A binder for this site had to reconcile two kinds of chemistry. The surface, on a YgjP-like metallopeptidase domain-containing protein from Stella, was rich in arginines and histidines, which are costly to strip of water without offering polar partners. Among them lay aromatic and aliphatic side chains that suit nonpolar company. All structures and binding effects described here were predicted by computer and are not experimental observations.

The target sequence was: MRSLHFDGMELAVRLKVHPRACRIVLRVDPQDASIDLVVPRGVRLAEAVAFARSKGEWIRRRIEALPPKVPFVDGNVIPVLGCDRRIRHRGLRCAEARGAVWTEEPGELHVVGEDAHLPRRIADWLKLQAREDFARRARLFAETTGQEVRRVVVRDTRSRWGSCAVDGTLSFSWRLVHAPAFVIDYVVAHEVAHLTEMNHGRHFWAVVDRLVPDSGRPRAWLRVKGGSLLRFG

The starting binder, a nanobody, was: EVQLQESGGGLVQAGGSLRLSCAASGRTFDLDSMGWFRQAPGKEREFVAEIVLIDGRAYYADSVKGRFTISRDNAKNTVYLQMNSLKPEDTAVYYCAAFEFLPPNPRYWGQGTQVTVSS

Modelled complex:
Amino acid sequence: MRSLHFDGMELAVRLKVHPRACRIVLRVDPQDASIDLVVPRGVRLAEAVAFARSKGEWIRRRIEALPPKVPFVDGNVIPVLGCDRRIRHRGLRCAEARGAVWTEEPGELHVVGEDAHLPRRIADWLKLQAREDFARRARLFAETTGQEVRRVVVRDTRSRWGSCAVDGTLSFSWRLVHAPAFVIDYVVAHEVAHLTEMNHGRHFWAVVDRLVPDSGRPRAWLRVKGGSLLRFG
Amino acid sequence: EVQLQESGGGLVQAGGSLRLSCAASGRTFDLDSMGWFRQAPGKEREFVAEIVLIDGRAYYADSVKGRFTISRDNAKNTVYLQMNSLKPEDTAVYYCAAFEFLPPNPRYWGQGTQVTVSS
């Protein structure tokens, strides 16, 4: 990780050497706005830095186009499995606490601990909720297709919402927990369909169509609003 | 890296037709789909149409179903939007977009082409 200064901005840059790359490539991370600078073998550091600086205006536009951040702090509202919840910091301890993070009524999410720890504690709790919810959905869908889900895991990926391994392990971004239920259903159904068909051909989409009634609606939602899901934290 | 070039916008009378084109160049092998979005002044960007590149399955916004058709020419890495029975409310800047498999956002955007429908 390096820091570059451009036009009043301090940019965190990850330099990656890729032996098969043919040109220098810039990417803006959609979660934290850091820059991936992928370079071919043999490219000098000075060349890579000069290229990144020459693209400063492009970088600025990409960063400015990112959805607003929604930090996990007291008073902020975050969507959790289709329900908006206001974060309530209950101090370092609370007699009514049922763990570090808990819910009681719709609309609130309670957390205890030091201010600096709240984002991690809330994220850890959300990961548990996501894993349980996504596994439940996946197993219901798999019953429909006559398939068995080996395992459901959650990860903090930045480039895809889900994947299916050859062994039947389904992986999801935990941040999908912030999406509406019909979107969660679609992404989970999509990965369950891979248990029957690894390629995105006609047979794969026929399976998806059996599992969810209208894949166009959640696809449209993800195309417009999916980037905002990466901005919670 | 993928670059998108739109063409075909312009001025047309209500009831008329236009055909938009979007040519993709660069590393197009990883693309899952391409599509069109539009944005009228003072409004949020809205989805118009999407086509899955491997099998040609198409999706449309309700406001354009039956009037617009998206199609592809994989040999030219180009998608088309045939817009028929145009209405004044179709007036907007139309953006081509390209997506890798299940990304959080469109990976690549074009610069946009203006479509104006006069009554």

Residues are numbered sequentially along each chain, not by an antibody scheme. Each step mutated the current lead, meaning the best design up to that point, and was compared with it.

The thing to know about the first step, Arg107 to Lys in the binder's CDR3 loop, is that it strengthened the predicted interaction. The starting nanobody could not be placed on the target with confidence, whereas this variant could. Lys107 itself made no lasting contact, so the contacts did not explain the gain. The variant became the current lead.

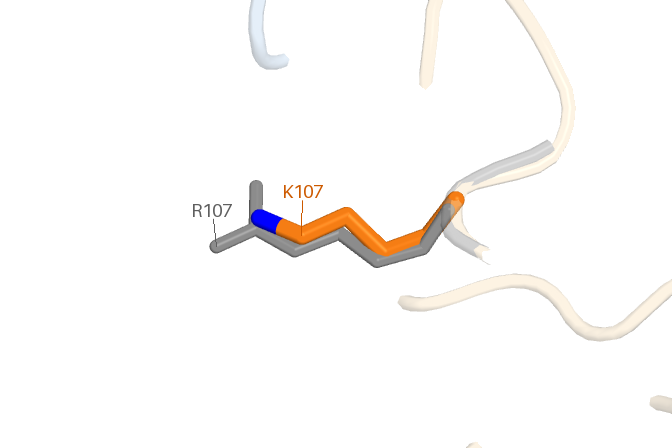
Arg107 to Lys, with the old binder laid onto the new pose and no target residue near enough to draw; close-ups show old side chains in gray, new ones in orange and target residues in blue. In every panel, a dashed line is a polar contact in that particular model; a bond that most other predictions lack is treated as absent in the text.

Asp32 to Ala and Ser33 to Asp in CDR1, with Glu100 to Tyr in CDR3, were a large loss for predicted binding. Asp32 had formed salt bridges with the target's Arg219 and Arg223, Ser33 had hydrogen-bonded to Arg223, and Glu100 had paired with the target's Arg160. No reliable pose remained. Disturbing so much arginine pairing at once was a plausible cause, and the lead stayed unchanged.

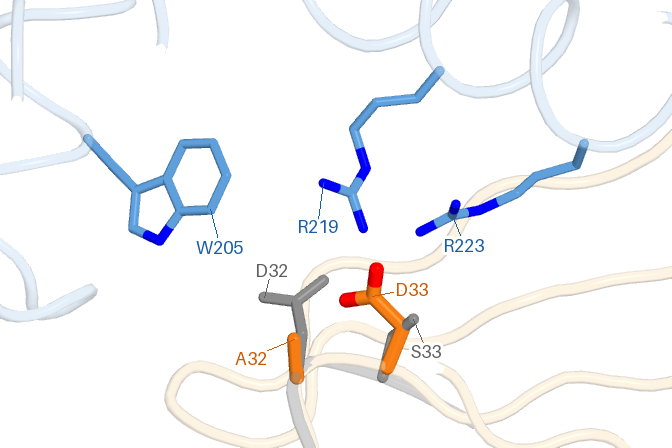
Asp32 to Ala and Ser33 to Asp, laid onto the earlier pose beside target Trp205, Arg219 and Arg223.

When Tyr59 was changed to Trp in CDR2, predicted binding went up. Tyrosine had rested on the target's Gly216 and Arg219, and the larger indole also reached its Trp205. Glycine leaves a helix surface open, which may have suited a broad, flat ring. The pose shifted too, with the binder's Asp32 losing its salt bridge to Arg219 and gaining a hydrogen bond to the target's His200. Trp59 was carried forward.

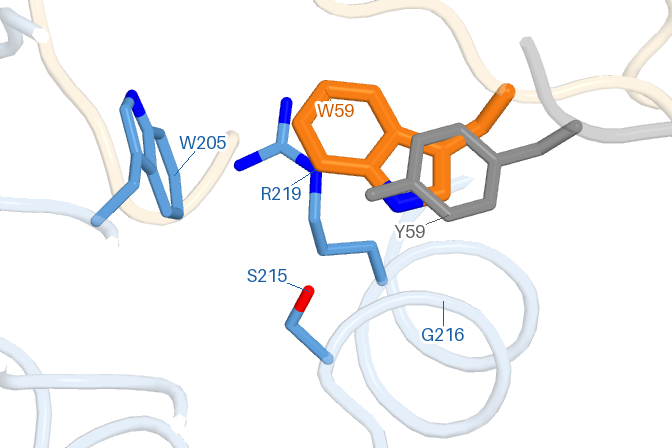
Tyr59 to Trp, with target Trp205, Ser215, Gly216 and Arg219.

With Phe101 to Glu, Leu102 to Met and Pro104 to Ile in CDR3, predicted affinity improved over the current lead. The pose shifted again. Phe101 had lain on the target's Ser159 and Arg160, whereas Glu101 hydrogen-bonded to its His194 and His200, despite the like charge of its Glu191 nearby. Leu102 had sat against His200 and Trp205; Met102 settled among the target's Trp161, Tyr186, Val187 and His190. Position 104 moved from Arg219 and Arg223 to the target's loop from Thr157 to Trp161, also touching its Leu230.

Met102 and Ile104 made backbone-to-backbone hydrogen bonds with Trp161 and Ser159, respectively. Proline lacks an amide hydrogen, so replacing it may have helped this strand-like pairing, although no mutation was tested alone. All three were kept.

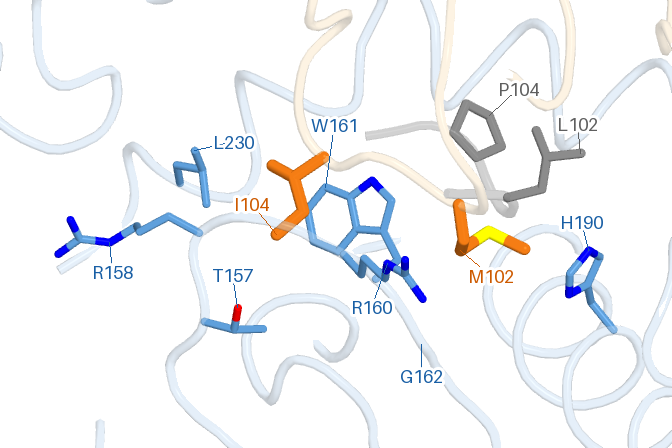
Leu102 to Met and Pro104 to Ile, with target Thr157, Arg158, Arg160, Trp161, Gly162, His190 and Leu230.

Phe99 to Leu, Pro103 to Tyr and Asn105 to Arg, all in CDR3, were likely a wash for predicted binding. Leu99 lay against the target's Arg223 as phenylalanine had. Tyr103 exchanged proline's backbone hydrogen bond to the target's Trp161 for packing and a hydrogen bond with its Arg160, while position 105 lost touch with the target's Pro30. Gains and losses may have cancelled, and none of the mutations was retained.

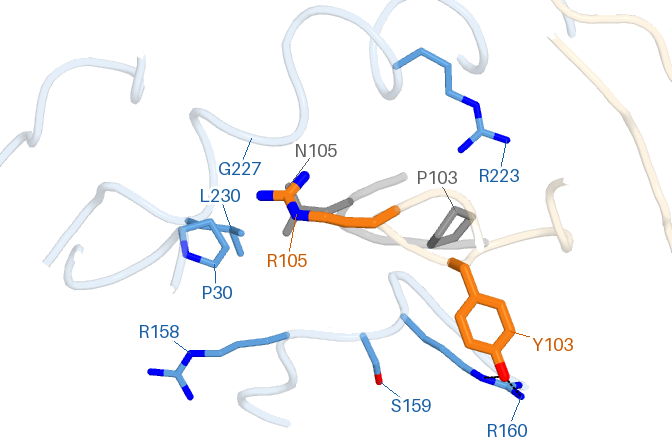
Pro103 to Tyr and Asn105 to Arg, with target Pro30, Arg158, Ser159, Arg160, Arg223 and Leu230.

With Gly56 to Ser engineered into CDR2, the binder was predicted to be an essentially unchanged partner. Neither residue made a persistent contact with the target, so the added hydroxyl apparently had little to offer. The lead kept its glycine.

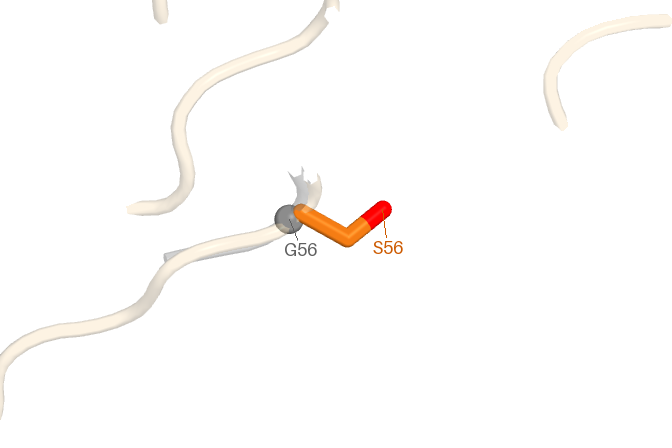
Gly56 to Ser, with no target residue close enough to draw.

The main point about Ile54 to Thr and Arg57 to Ile in CDR2, with Met102 to Ile in CDR3, was that they greatly weakened the predicted interaction. No trustworthy pose emerged. Ile54 had only grazed the target's Gly201, but Arg57 had lain on its Trp205 and formed a salt bridge with its Asp209, a pairing isoleucine cannot make. Branched isoleucine may also have fitted poorly where flexible Met102 had reached Tyr186 and Val187. The set was dropped.

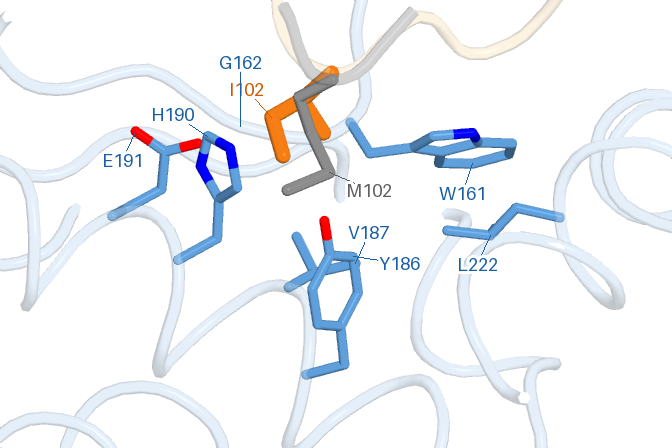
Met102 to Ile, with target Trp161, Gly162, Tyr186, Val187, His190, Glu191 and Leu222.

Glu50 to Lys in CDR2, with Phe99 to Leu and Asn105 to Glu in CDR3, amounted to a large loss for computed binding. The variant could not be placed reliably and was set aside. Glu50 had formed salt bridges with the target's Arg219 and Arg223, so a positive charge there was the chief suspect. Leu99 had been tolerated earlier, though the effect of Glu105, replacing a contact with the target's Pro30, could not be separated out.

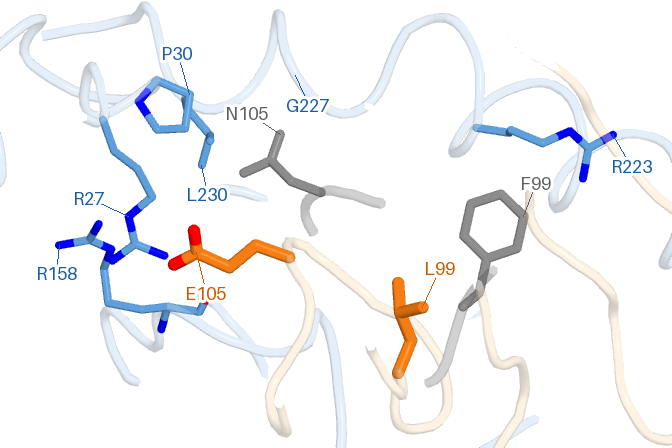
Asn105 to Glu and Phe99 to Leu, with target Arg27, Pro30, Arg158, Arg223 and Leu230.

When Ile54 to His and Trp59 to Asn in CDR2 were combined with Glu101 to Leu in CDR3, predicted binding went sharply down. His54 packed against the target's His200 and Gly201, but Asn59 retained only Gly216 from the patch the indole had covered. Leu101 still touched His200 yet could not reproduce glutamate's hydrogen bonds to the target's histidines. These losses probably outweighed the new packing, and the lead stood.

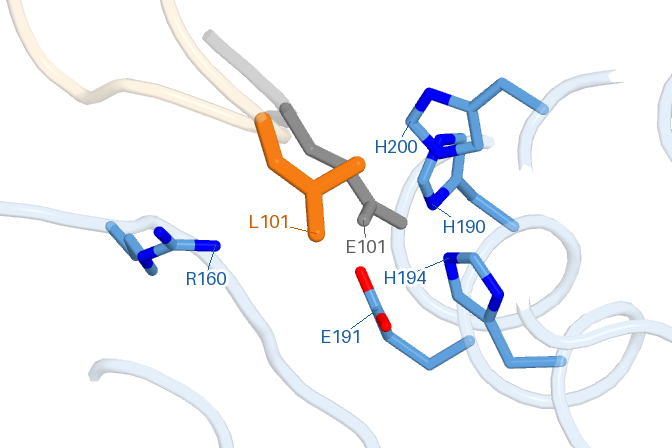
Glu101 to Leu, with target Arg160, His190, Glu191, His194 and His200.

After Asp55 to Pro and Arg57 to Lys in CDR2, plus Phe99 to Val in CDR3, predicted affinity was lower than the current lead's. Lys57 preserved the contacts with the target's Trp205 and Asp209, and Val99 still met its Arg223. Pro55 packed nearby but lost aspartate's hydrogen bond to the backbone of the target's Arg202. That loss, or the smaller side chains at 57 and 99, could have been responsible. None was kept.

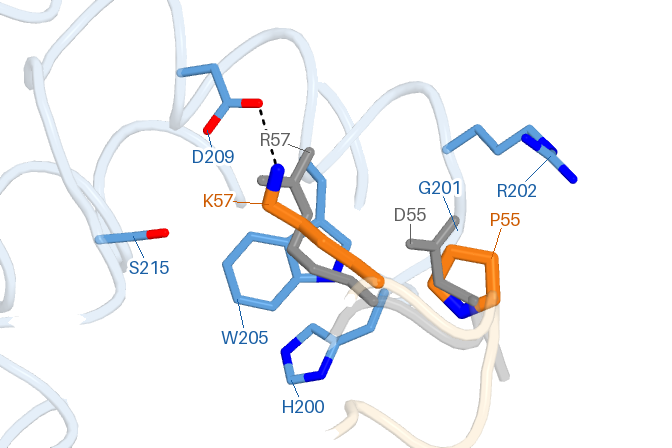
Asp55 to Pro and Arg57 to Lys, with target His200, Gly201, Arg202, Trp205, Asp209 and Ser215.

Asn105 to Arg, tried alone in CDR3, was likely a wash in the predictions. Asparagine had rested on the target's Pro30, and arginine merely brushed Val28 and Pro30. This peripheral position seemed to contribute little either way, and Asn105 stayed.

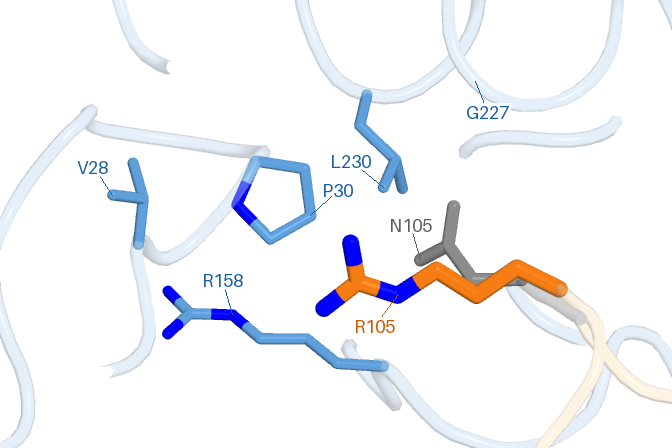
Asn105 to Arg, with target Val28, Pro30, Arg158, Gly227 and Leu230.

Given Arg57 to Lys in CDR2, with Glu101 to Pro and Ile104 to Leu in CDR3, the binder became a looser partner in the model. Lys57 again held its salt bridge, and Leu104 kept isoleucine's contacts except with the target's Thr157. Pro101 touched His200 but gave up the hydrogen bonds to the target's histidines, making it the most evident suspect. The lead was unchanged.

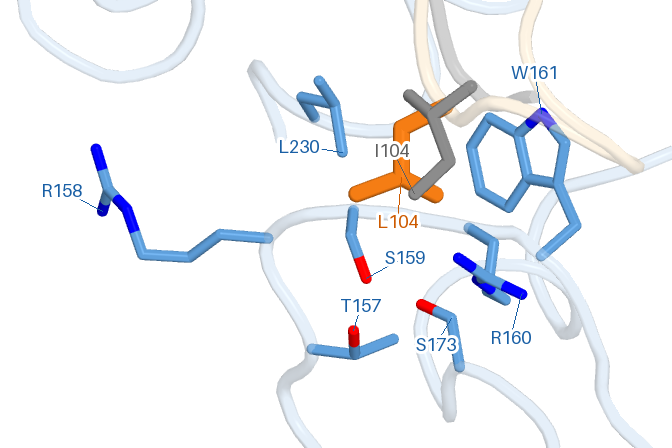
Ile104 to Leu, with target Thr157 through Trp161, Ser173 and Leu230.

What mattered about Arg57 to Asn in CDR2, with Pro103 to Leu and Ile104 to Phe in CDR3, was that they greatly weakened the modelled interaction. Asn57, shorter and uncharged, lost both the target's Trp205 and its Asp209. Leu103 leaned on the target's Arg160 without proline's backbone hydrogen bond to Trp161, while Phe104 preserved most of isoleucine's contacts. Position 57 offered the likeliest explanation, and the variant was discarded.

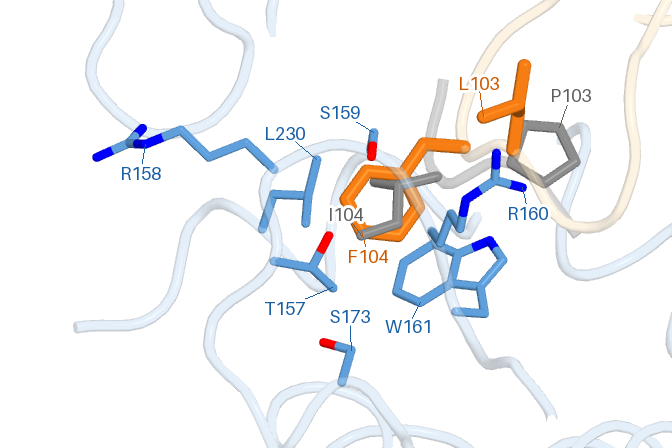
Ile104 to Phe and Pro103 to Leu, with target Thr157 through Trp161, Ser173 and Leu230.

Asp30 to Ser in CDR1, with Glu100 to Arg and Pro103 to Tyr in CDR3, proved a gain for predicted binding. Tyr103 again packed against and hydrogen-bonded to the target's Arg160, and the binder's framework Phe47 gained contact with the target's Arg223 and Val224. Position 30 touched nothing before or after. Glu100 no longer had a partner in the lead, and Arg100 brought a like charge near Arg160. Since Tyr103 had also appeared in a neutral step, the contacts did not fully explain the gain. All three mutations entered the current lead.

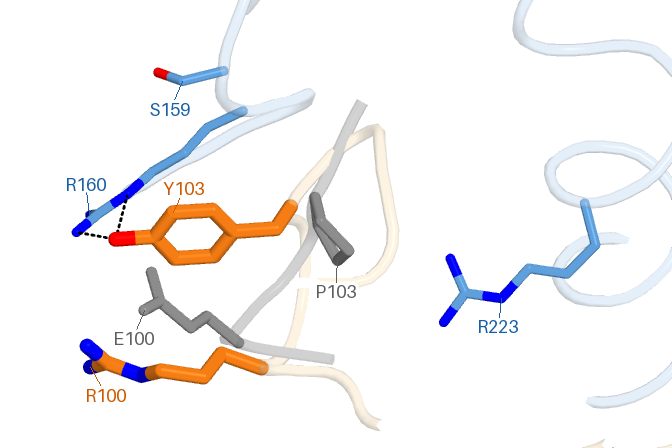
Pro103 to Tyr and Glu100 to Arg, with target Ser159, Arg160 and Arg223.

When Gly56 to Ser and Ala58 to Thr in CDR2 accompanied Phe99 to Leu in CDR3, predicted binding went down. Positions 56 and 58 stayed clear of the target, and Leu99 still lay on its Arg223. Nearby, the binder's Val52 lost the target's Trp205 and its Ile54 lost a backbone hydrogen bond to Arg202, although Trp59 gained contacts. An indirect change in CDR2 shape was possible, and the set was not adopted.

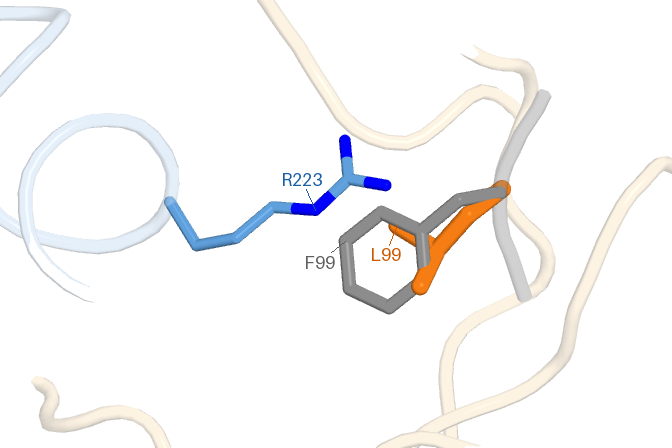
Phe99 to Leu, with target Arg223.

With Glu50 to Gly in CDR2, and Glu101 to Asp and Ile104 to Tyr in CDR3, predicted affinity fell far below the current lead's. No dependable pose was found. Glycine could not replace Glu50's salt bridges to the target's Arg219 and Arg223. In this lead Glu101 reached the target's His190 and Arg219, perhaps too far for aspartate, and tyrosine may have crowded the loop that Ile104 fitted. The lead stood.

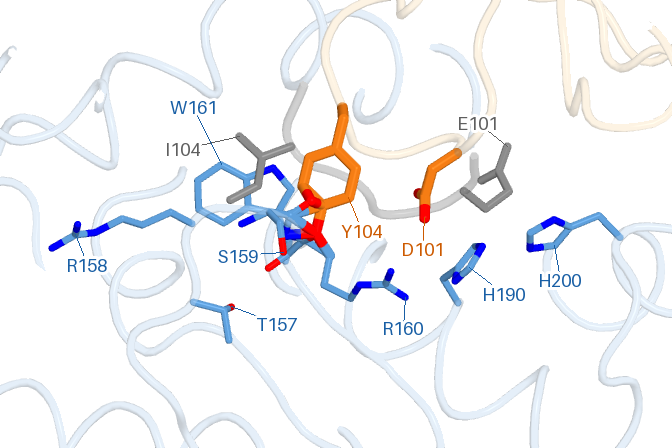
Ile104 to Tyr and Glu101 to Asp, with target Thr157 through Trp161, His190 and His200.

Asn105 to Arg, retried in CDR3 of the updated lead, was again likely a wash for computed binding. Asn105 had no stable contact here, and arginine only skimmed the target's Pro30. The binder's Tyr103 lost its hydrogen bond to Arg160 without evident cost. The mutation was not kept.

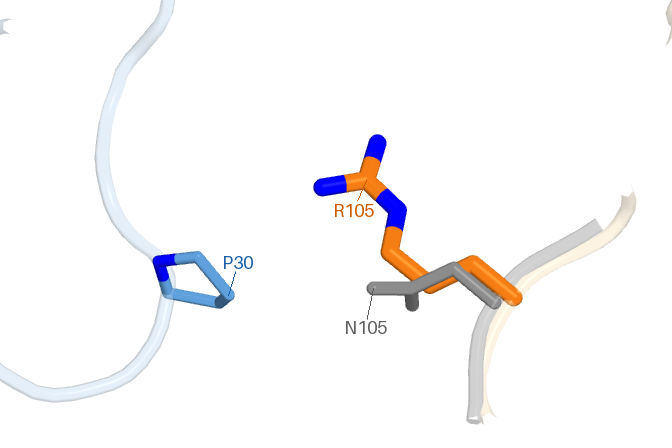
Asn105 to Arg, with target Pro30.

The best design overall carried Ser30, Trp59, Arg100, Glu101, Met102, Tyr103, Ile104 and Lys107. Its predicted binding was far better than the starting nanobody's, and its interface was modelled with confidence.

Its sequence was: EVQLQESGGGLVQAGGSLRLSCAASGRTFSLDSMGWFRQAPGKEREFVAEIVLIDGRAWYADSVKGRFTISRDNAKNTVYLQMNSLKPEDTAVYYCAAFREMYINPKYWGQGTQVTVSS

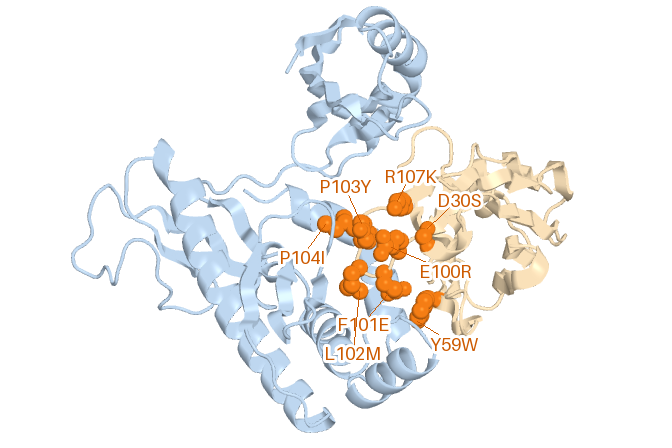
The final complex, with the target in pale blue, the binder in pale orange and side chains that differ from the start as orange spheres.

The predictions favored a CDR3 that paired its backbone with the target's Ser159 and Trp161. Along it, the binder had glutamate at 101 to meet His190 and Arg219, flexible methionine at 102 against Tyr186 and Val187, tyrosine at 103 on Arg160, and an aliphatic side chain at 104 beside Leu230. In CDR2, they favored an acid at 50 facing the target's Arg219 and Arg223, a long cation at 57, preferably arginine, spanning Trp205 and Asp209, and a broad aromatic at 59 over Gly216. The binder's Phe47 and Phe99 added packing around Arg223, while the substitutions tried alone at 56 and 105 made little difference.

Most of these preferences were inferred from grouped mutations. On that evidence, the predictions argued against removing or reversing the charge at 50, placing a neutral residue at 57, shrinking 59, shortening 101 or making it nonpolar, branching 102 near the backbone, and putting an aromatic ring at 104.